Interviewer: What surface does this nanobody cover on its target, a DNA-packaging protein from Bacillota?

Designer: A mostly helical face, with aromatic and aliphatic side chains among polar ones, and an adjoining loop. All structures and outcomes here are computed predictions, untested by experiment.

Interviewer: The target is: MGELITLEDAKSYLRDTPPEDDKFIKDLLIKAARSFCETKLKRPLLAEKMTDETRWDIPEEVIVAMYMLIAHWYENRGVLGRVEGEIAFSVNALIGPYKFHSFGGS

The starting binder, numbered sequentially rather than by antibody convention, is: QVQLVETGGGLVQPGGSLRLSCTASGFIAEDALLTWYRQAPGKQRELVAVILRLNGWQNYTDSVRGRFTISRDNTKNMVYLQMNSLKPEDTAVYYCNVWGDDSWGQGTQVTVSS

Structure prediction before any mutation:
């Protein structure tokens, strides 16, 4: 129950999604989008995975980035999908300012 | 365009194991979802497994969860499917693809028969 974007949220954003896509959106797209953003941010996006040391307030830009990924993957599951669109550059620009930077490491 | 070539199919007995490989040529973006699909005769192609290129996050269709493992090697542009505890209903042509790409390779035949 910890996802920032619920199935209902995603379906509202995507519009006109048939019920047979619900499991795909819930079990794959929402989770993949969170996983992508967690890796880019180096910060947790599930409250249950946060510790006192890693707790943070998740900016709206992160939510927007997750929607962008979900929509990108959902809309490109068909004949005309193009993975060359490089959605990652747009997402990185949006959330990059919030990336955790460890001191002393690289 | 990415070109994907599947290998590793064959004939195995029920309960056996098989490892499929997929070689990609061309650029694959870090946001790519790398997939394995399968298609049995007379049936529609169905998603089997997915892996996020960026970090290895993976998921599976219910009928293979716990038996199949998808993996990738980004330095070699390879995607793999380790298939254990194979059943006759796993018999199909297996395809790898990048999510959203409408180009498909020839696939690799997996046949599970006693």

What does A29S/G100R do?

Designer: Binder Ala29 has no lasting contact, and Gly100 shares a backbone hydrogen bond with target Asn76. The modelled interface improves, making this the working design. Arg100 forms a salt bridge with target Glu84 while Ser29 stays unengaged, so arginine probably contributes more, though neither change is isolated.

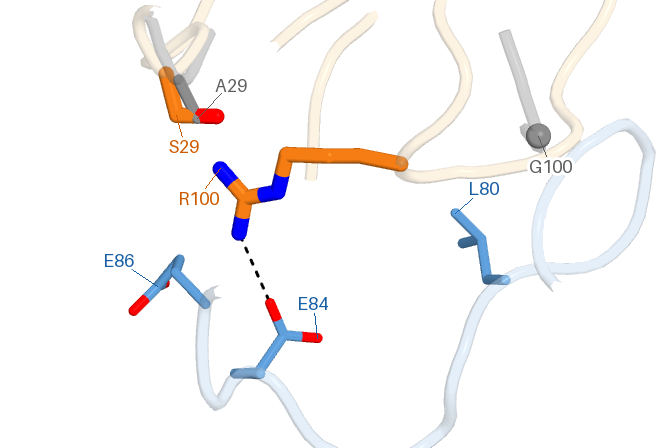
G100R/A29S near target Leu80, Glu84 and Glu86, the old binder overlaid on the new pose, with old side chains gray, new ones orange and target residues blue. Dashes in these pictures mark polar contacts in a single prediction; the description keeps to bonds found in a majority of the models.

Interviewer: And D31Y/L33V?

Designer: Binder Asp31 touches target Phe36 and Ile87 and makes a backbone hydrogen bond to Trp73, which binder Leu33 also touches. The candidate scores far below the working design and has no reliable placement. Tyrosine may crowd the site, or valine may fall short.

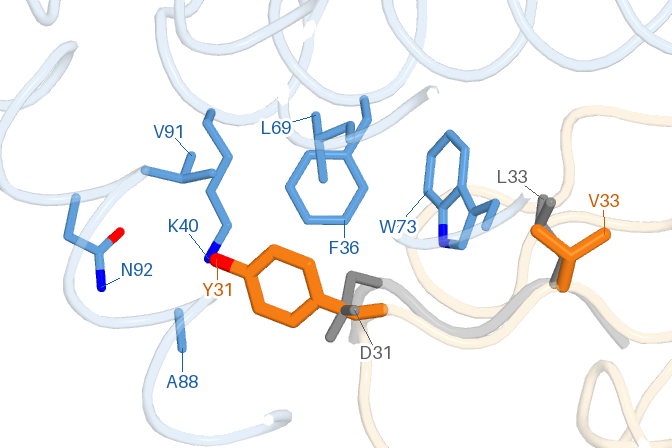
D31Y/L33V near target Phe36, Trp73 and Ala88.

Interviewer: What about L33W/D101G?

Designer: Binder Leu33 rests against target Trp73, while Asp101 has no regular partner. The predicted loss is large, and the pose is uncertain. Tryptophan could be too bulky, or glycine could loosen CDR3.

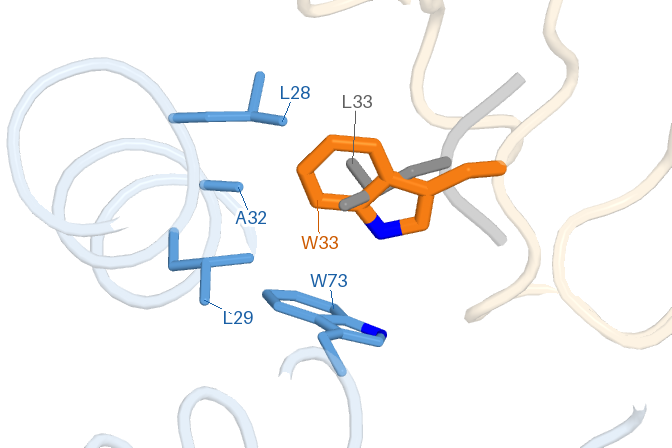
L33W near target Leu28, Ala32 and Trp73.

Interviewer: How does E30N/R100Y fare?

Designer: Binder Glu30 touches target Phe36 and pairs with Lys40; binder Arg100 pairs with target Glu84. The modelled interface deteriorates sharply, leaving no dependable pose. Removing both charges plausibly costs both salt bridges.

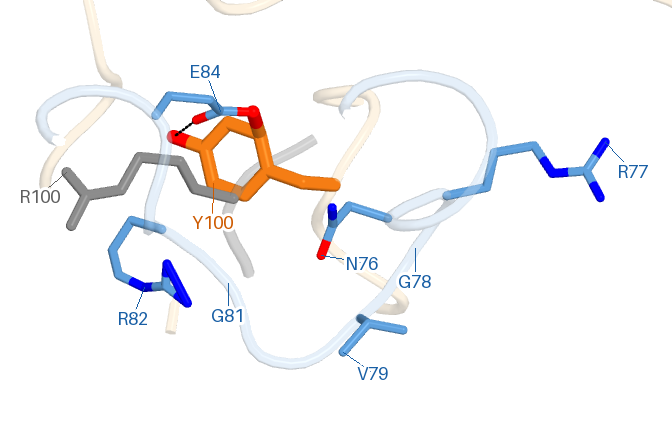
R100Y near target Asn76, Arg77 and Glu84.

Interviewer: And E30D/D101S?

Designer: Binder Glu30 again starts against target Phe36 and Lys40, with binder Asp101 free. This candidate is inferior by the score. Asp30 keeps the salt bridge but loses the ring contact, and Ser101 only grazes target Gly78. Glutamate's extra length may matter alongside its charge.

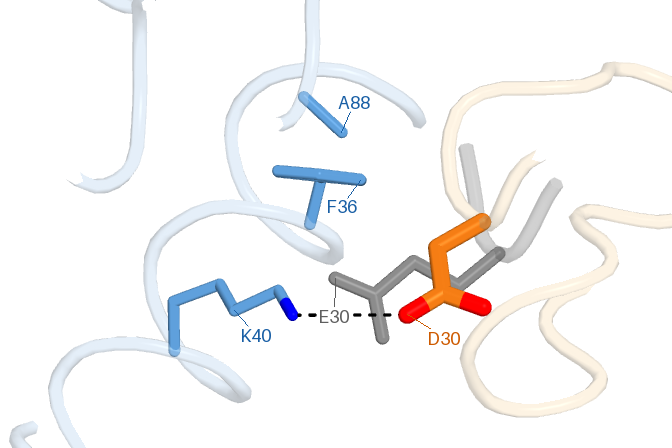
E30D near target Phe36, Lys40 and Ala88.

Interviewer: What happens with N55T/R100K?

Designer: Binder Asn55 hydrogen-bonds to target Ser35 and Thr39, and binder Arg100 pairs with target Glu84. The candidate is predicted to bind much more weakly, in no settled position. Since lysine keeps the charge, disruption of the asparagine's bonds is a reasonable suspect.

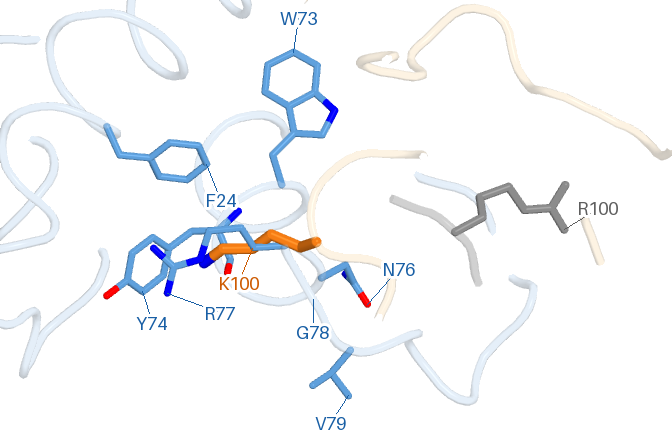
R100K overlaid on the earlier pose, near target Phe24, Tyr74 and Asn76.

Interviewer: And W57D alone?

Designer: Binder Trp57 lies across target Leu28, Lys31, Ala32 and Ser35. The change brings a large predicted loss. Asp57 offers just a hydrogen bond to target Ser35, apparently poor compensation for a broad ring covering the helix.

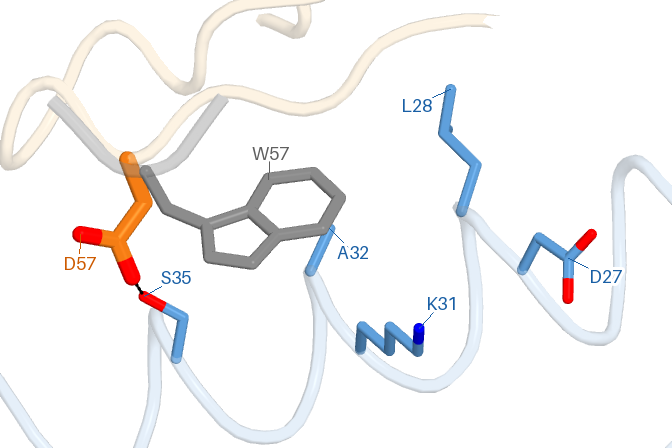
W57D near target Leu28, Lys31, Ala32 and Ser35.

Interviewer: What about W99F?

Designer: Binder Trp99 leans on target Trp73. This candidate scores above the working design and replaces it. Phe99 meets target Phe24, Leu28 and Leu29, and binder Leu33 also reaches target Leu28. The smaller ring seems to fit this hydrophobic patch better, although binder Arg100 now approaches the like-charged target Arg77.

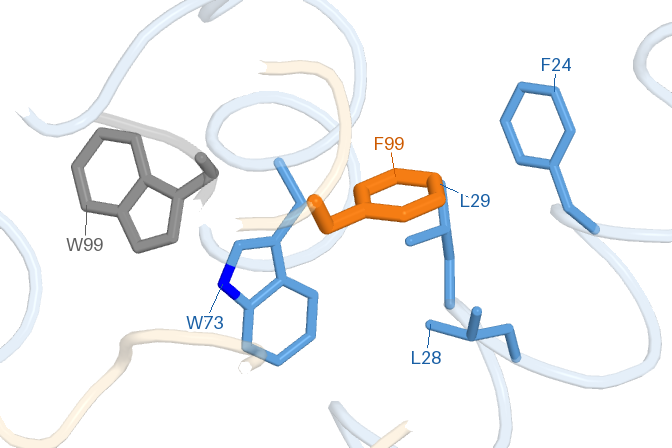
W99F near target Phe24, Leu28, Leu29 and Trp73, the old binder overlaid on the new pose.

Interviewer: How does V98A/F99I compare?

Designer: Binder Val98 has no stable contact, while Phe99 occupies that patch. The pair is superior by the score and is carried forward. Ala98 touches target Leu80, and Ile99 meets target Phe24 and Trp73. Smaller side chains may let CDR3 settle differently, but their contributions cannot be separated.

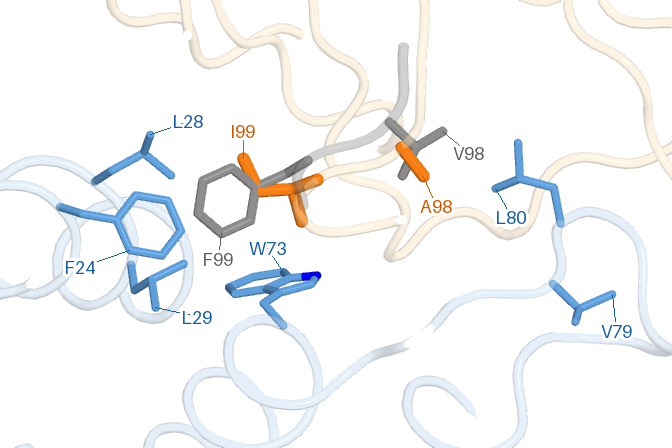
V98A/F99I near target Phe24, Trp73 and Leu80.

Interviewer: And N55Q?

Designer: Binder Asn55 bonds to target Thr39 and to both the backbone and side chain of Ser35. The modelled interface deteriorates greatly, and no trustworthy pose emerges. Glutamine keeps the amide but adds a carbon, suggesting that these bonds need a precise reach.

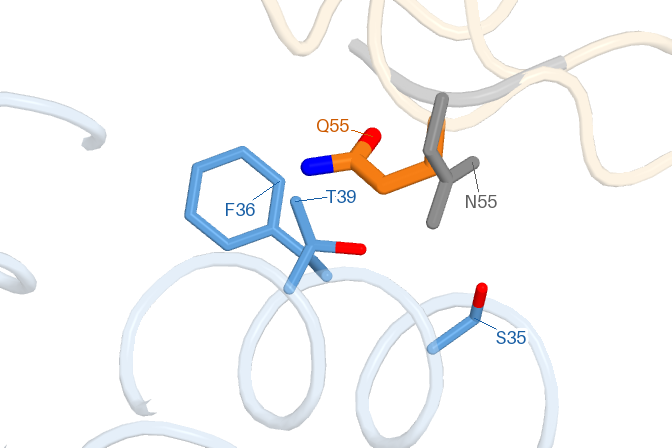
N55Q overlaid on the earlier pose, near target Ser35, Phe36 and Thr39.

Interviewer: What does I99W/R100G do?

Designer: Binder Ile99 touches target Phe24 and Trp73. Binder Arg100 now lies against target Phe24 and Tyr74, bonding to the latter's backbone. Restoring the starting residues gives a large predicted loss. Trp99 meets target Phe24 and Arg77, and Gly100 shares a backbone bond with target Gly81, probably too little to replace the lost packing.

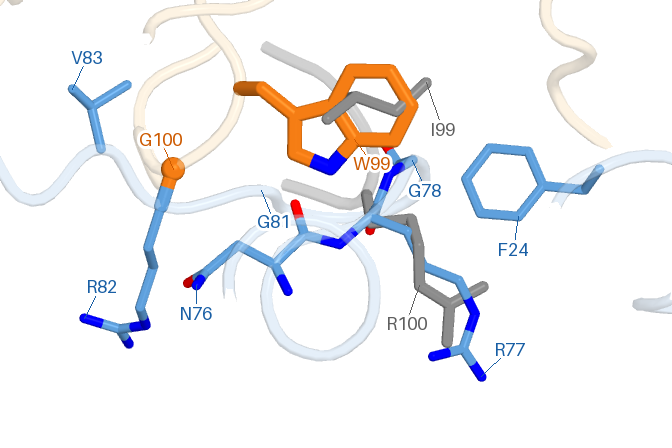
I99W/R100G near target Phe24, Arg77 and Gly81.

Interviewer: And E30R/I99L?

Designer: Binder Glu30 contacts target Phe36, Ala88 and Lys40, while binder Ile99 spans target Phe24 and Trp73. The candidate is far inferior by the score. Arg30 pairs with target Glu84 instead, and Leu99 retains only target Phe24. Both charge reversal and altered branching could contribute.

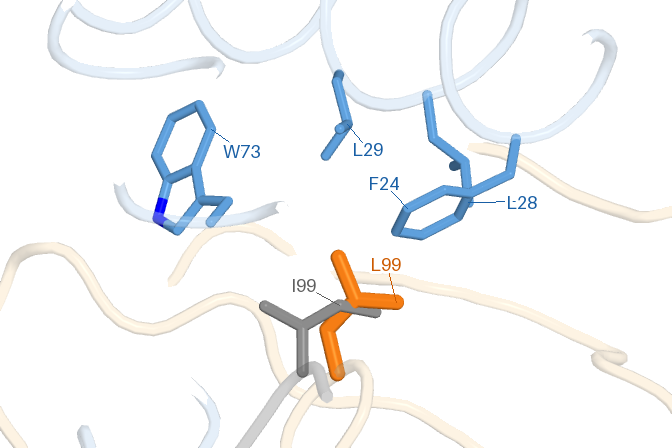
I99L near target Phe24, Leu28 and Trp73.

Interviewer: What about V50Y?

Designer: Binder Val50 touches target Leu28. The candidate is predicted to bind far more weakly. Tyr50 keeps that contact and bonds to the backbone of target Asp27, while binder Asn59 loses its bond there. That exchange hardly explains so large a drop.

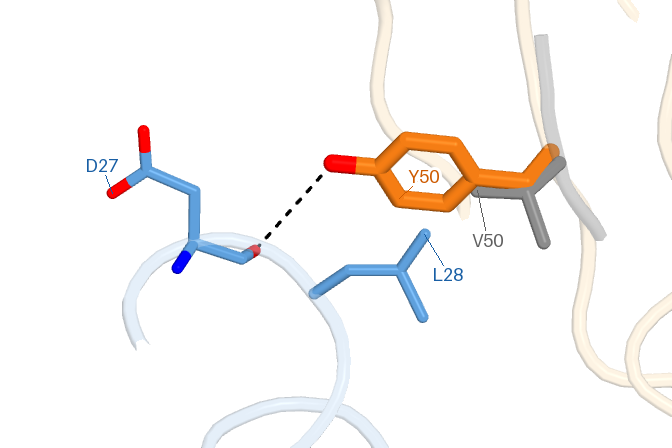
V50Y near target Asp27 and Leu28.

Interviewer: How does D31S/L52F fare?

Designer: Binder Asp31 touches target Phe36, Ile87 and Ala88 and bonds to His72 and Trp73; binder Leu52 touches target Phe36. The pair scores far below the working design. Ser31 gains bonds to target Glu84 but loses His72, Ile87 and Ala88, while Phe52 adds target Ser35 and Trp73. Binder Glu30 loses its packing and Asn55 a bond, so the new contacts may displace more useful ones.

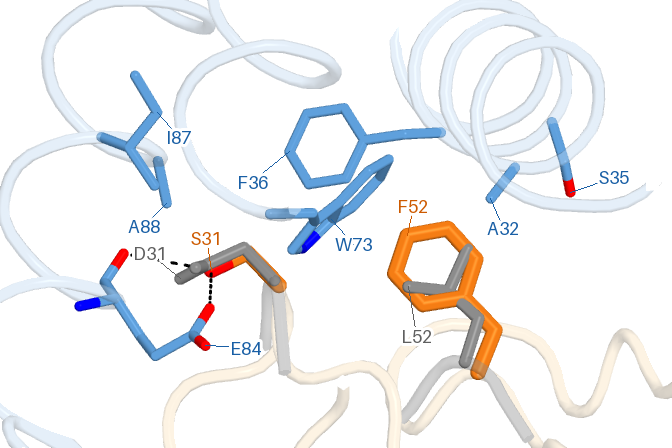
D31S/L52F near target Ser35, Phe36, Trp73 and Glu84.

Interviewer: And R100V/D101Q?

Designer: Binder Arg100 engages target Phe24 and Tyr74, and binder Asp101 now rests on target Gly78. The modelled interface deteriorates badly. Val100 touches target Asn76, and Gln101 merely brushes target Gly78. Valine lacks arginine's reach and side-chain hydrogen bonding, which may explain part of this.

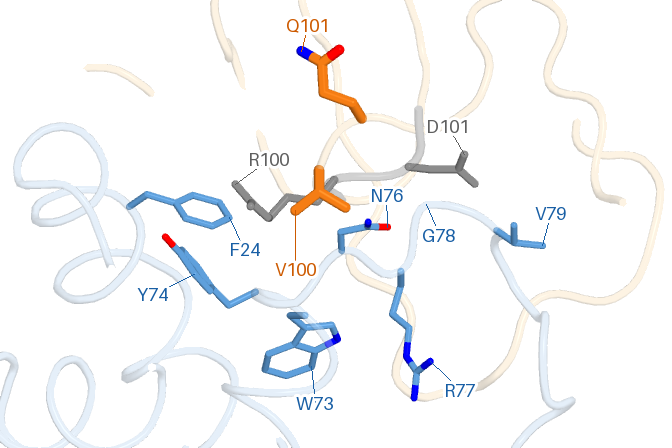
R100V/D101Q near target Phe24, Tyr74, Asn76 and Gly78.

Interviewer: What happens with D31F/L54N?

Designer: Binder Asp31 sits among target Phe36, His72, Trp73, Ile87 and Ala88; binder Leu54 covers target Phe36, Thr39 and Lys40. There is a large predicted loss, with no credible placement. Phenylalanine may overfill a partly polar site, and asparagine may weaken the hydrophobic cover.

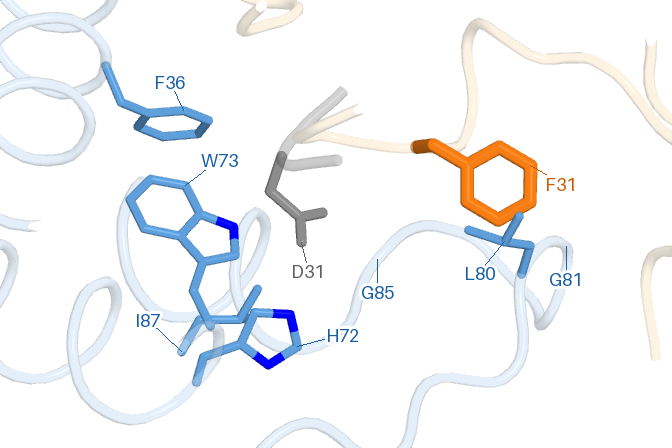
D31F overlaid on the earlier pose, near target Phe36, His72 and Ile87.

Interviewer: Which design comes out best overall?

Designer: The one carrying A29S/V98A/W99I/G100R, which scores far above the start and has a confidently modelled interface: QVQLVETGGGLVQPGGSLRLSCTASGFISEDALLTWYRQAPGKQRELVAVILRLNGWQNYTDSVRGRFTISRDNTKNMVYLQMNSLKPEDTAVYYCNAIRDDSWGQGTQVTVSS

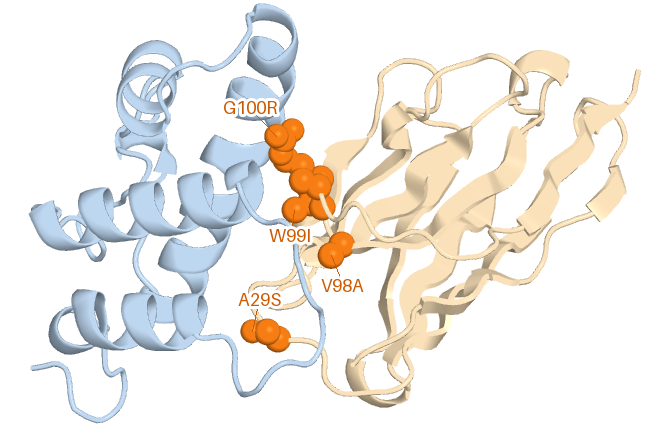
The whole final complex, target pale blue and binder pale orange, with side chains that differ from the start as orange spheres.

Interviewer: So what does this target want from a binder?

Designer: The predictions favor hydrophobic cover on the helices: broad Trp57 and compact Val50 over target Leu28, binder Leu52 and Leu54 around target Phe36, and binder Leu33 against target Trp73. They also favor polar groups of particular lengths, with binder Glu30 reaching target Lys40, binder Asp31 reaching target His72, and binder Asn55 linking target Ser35 and Thr39.

In CDR3, the favored combination is small Ala98 against target Leu80, medium-sized hydrophobic Ile99 against target Phe24 and Trp73, and long Arg100 reaching target Tyr74. The predictions argue against lengthening binder Asn55, putting tyrosine at 50 or aspartate at 57, and keeping tryptophan at 99. Less certainly, because those changes come in pairs, they discourage aromatic rings at binder positions 31 and 33 and any of the tested replacements for Glu30 or Arg100.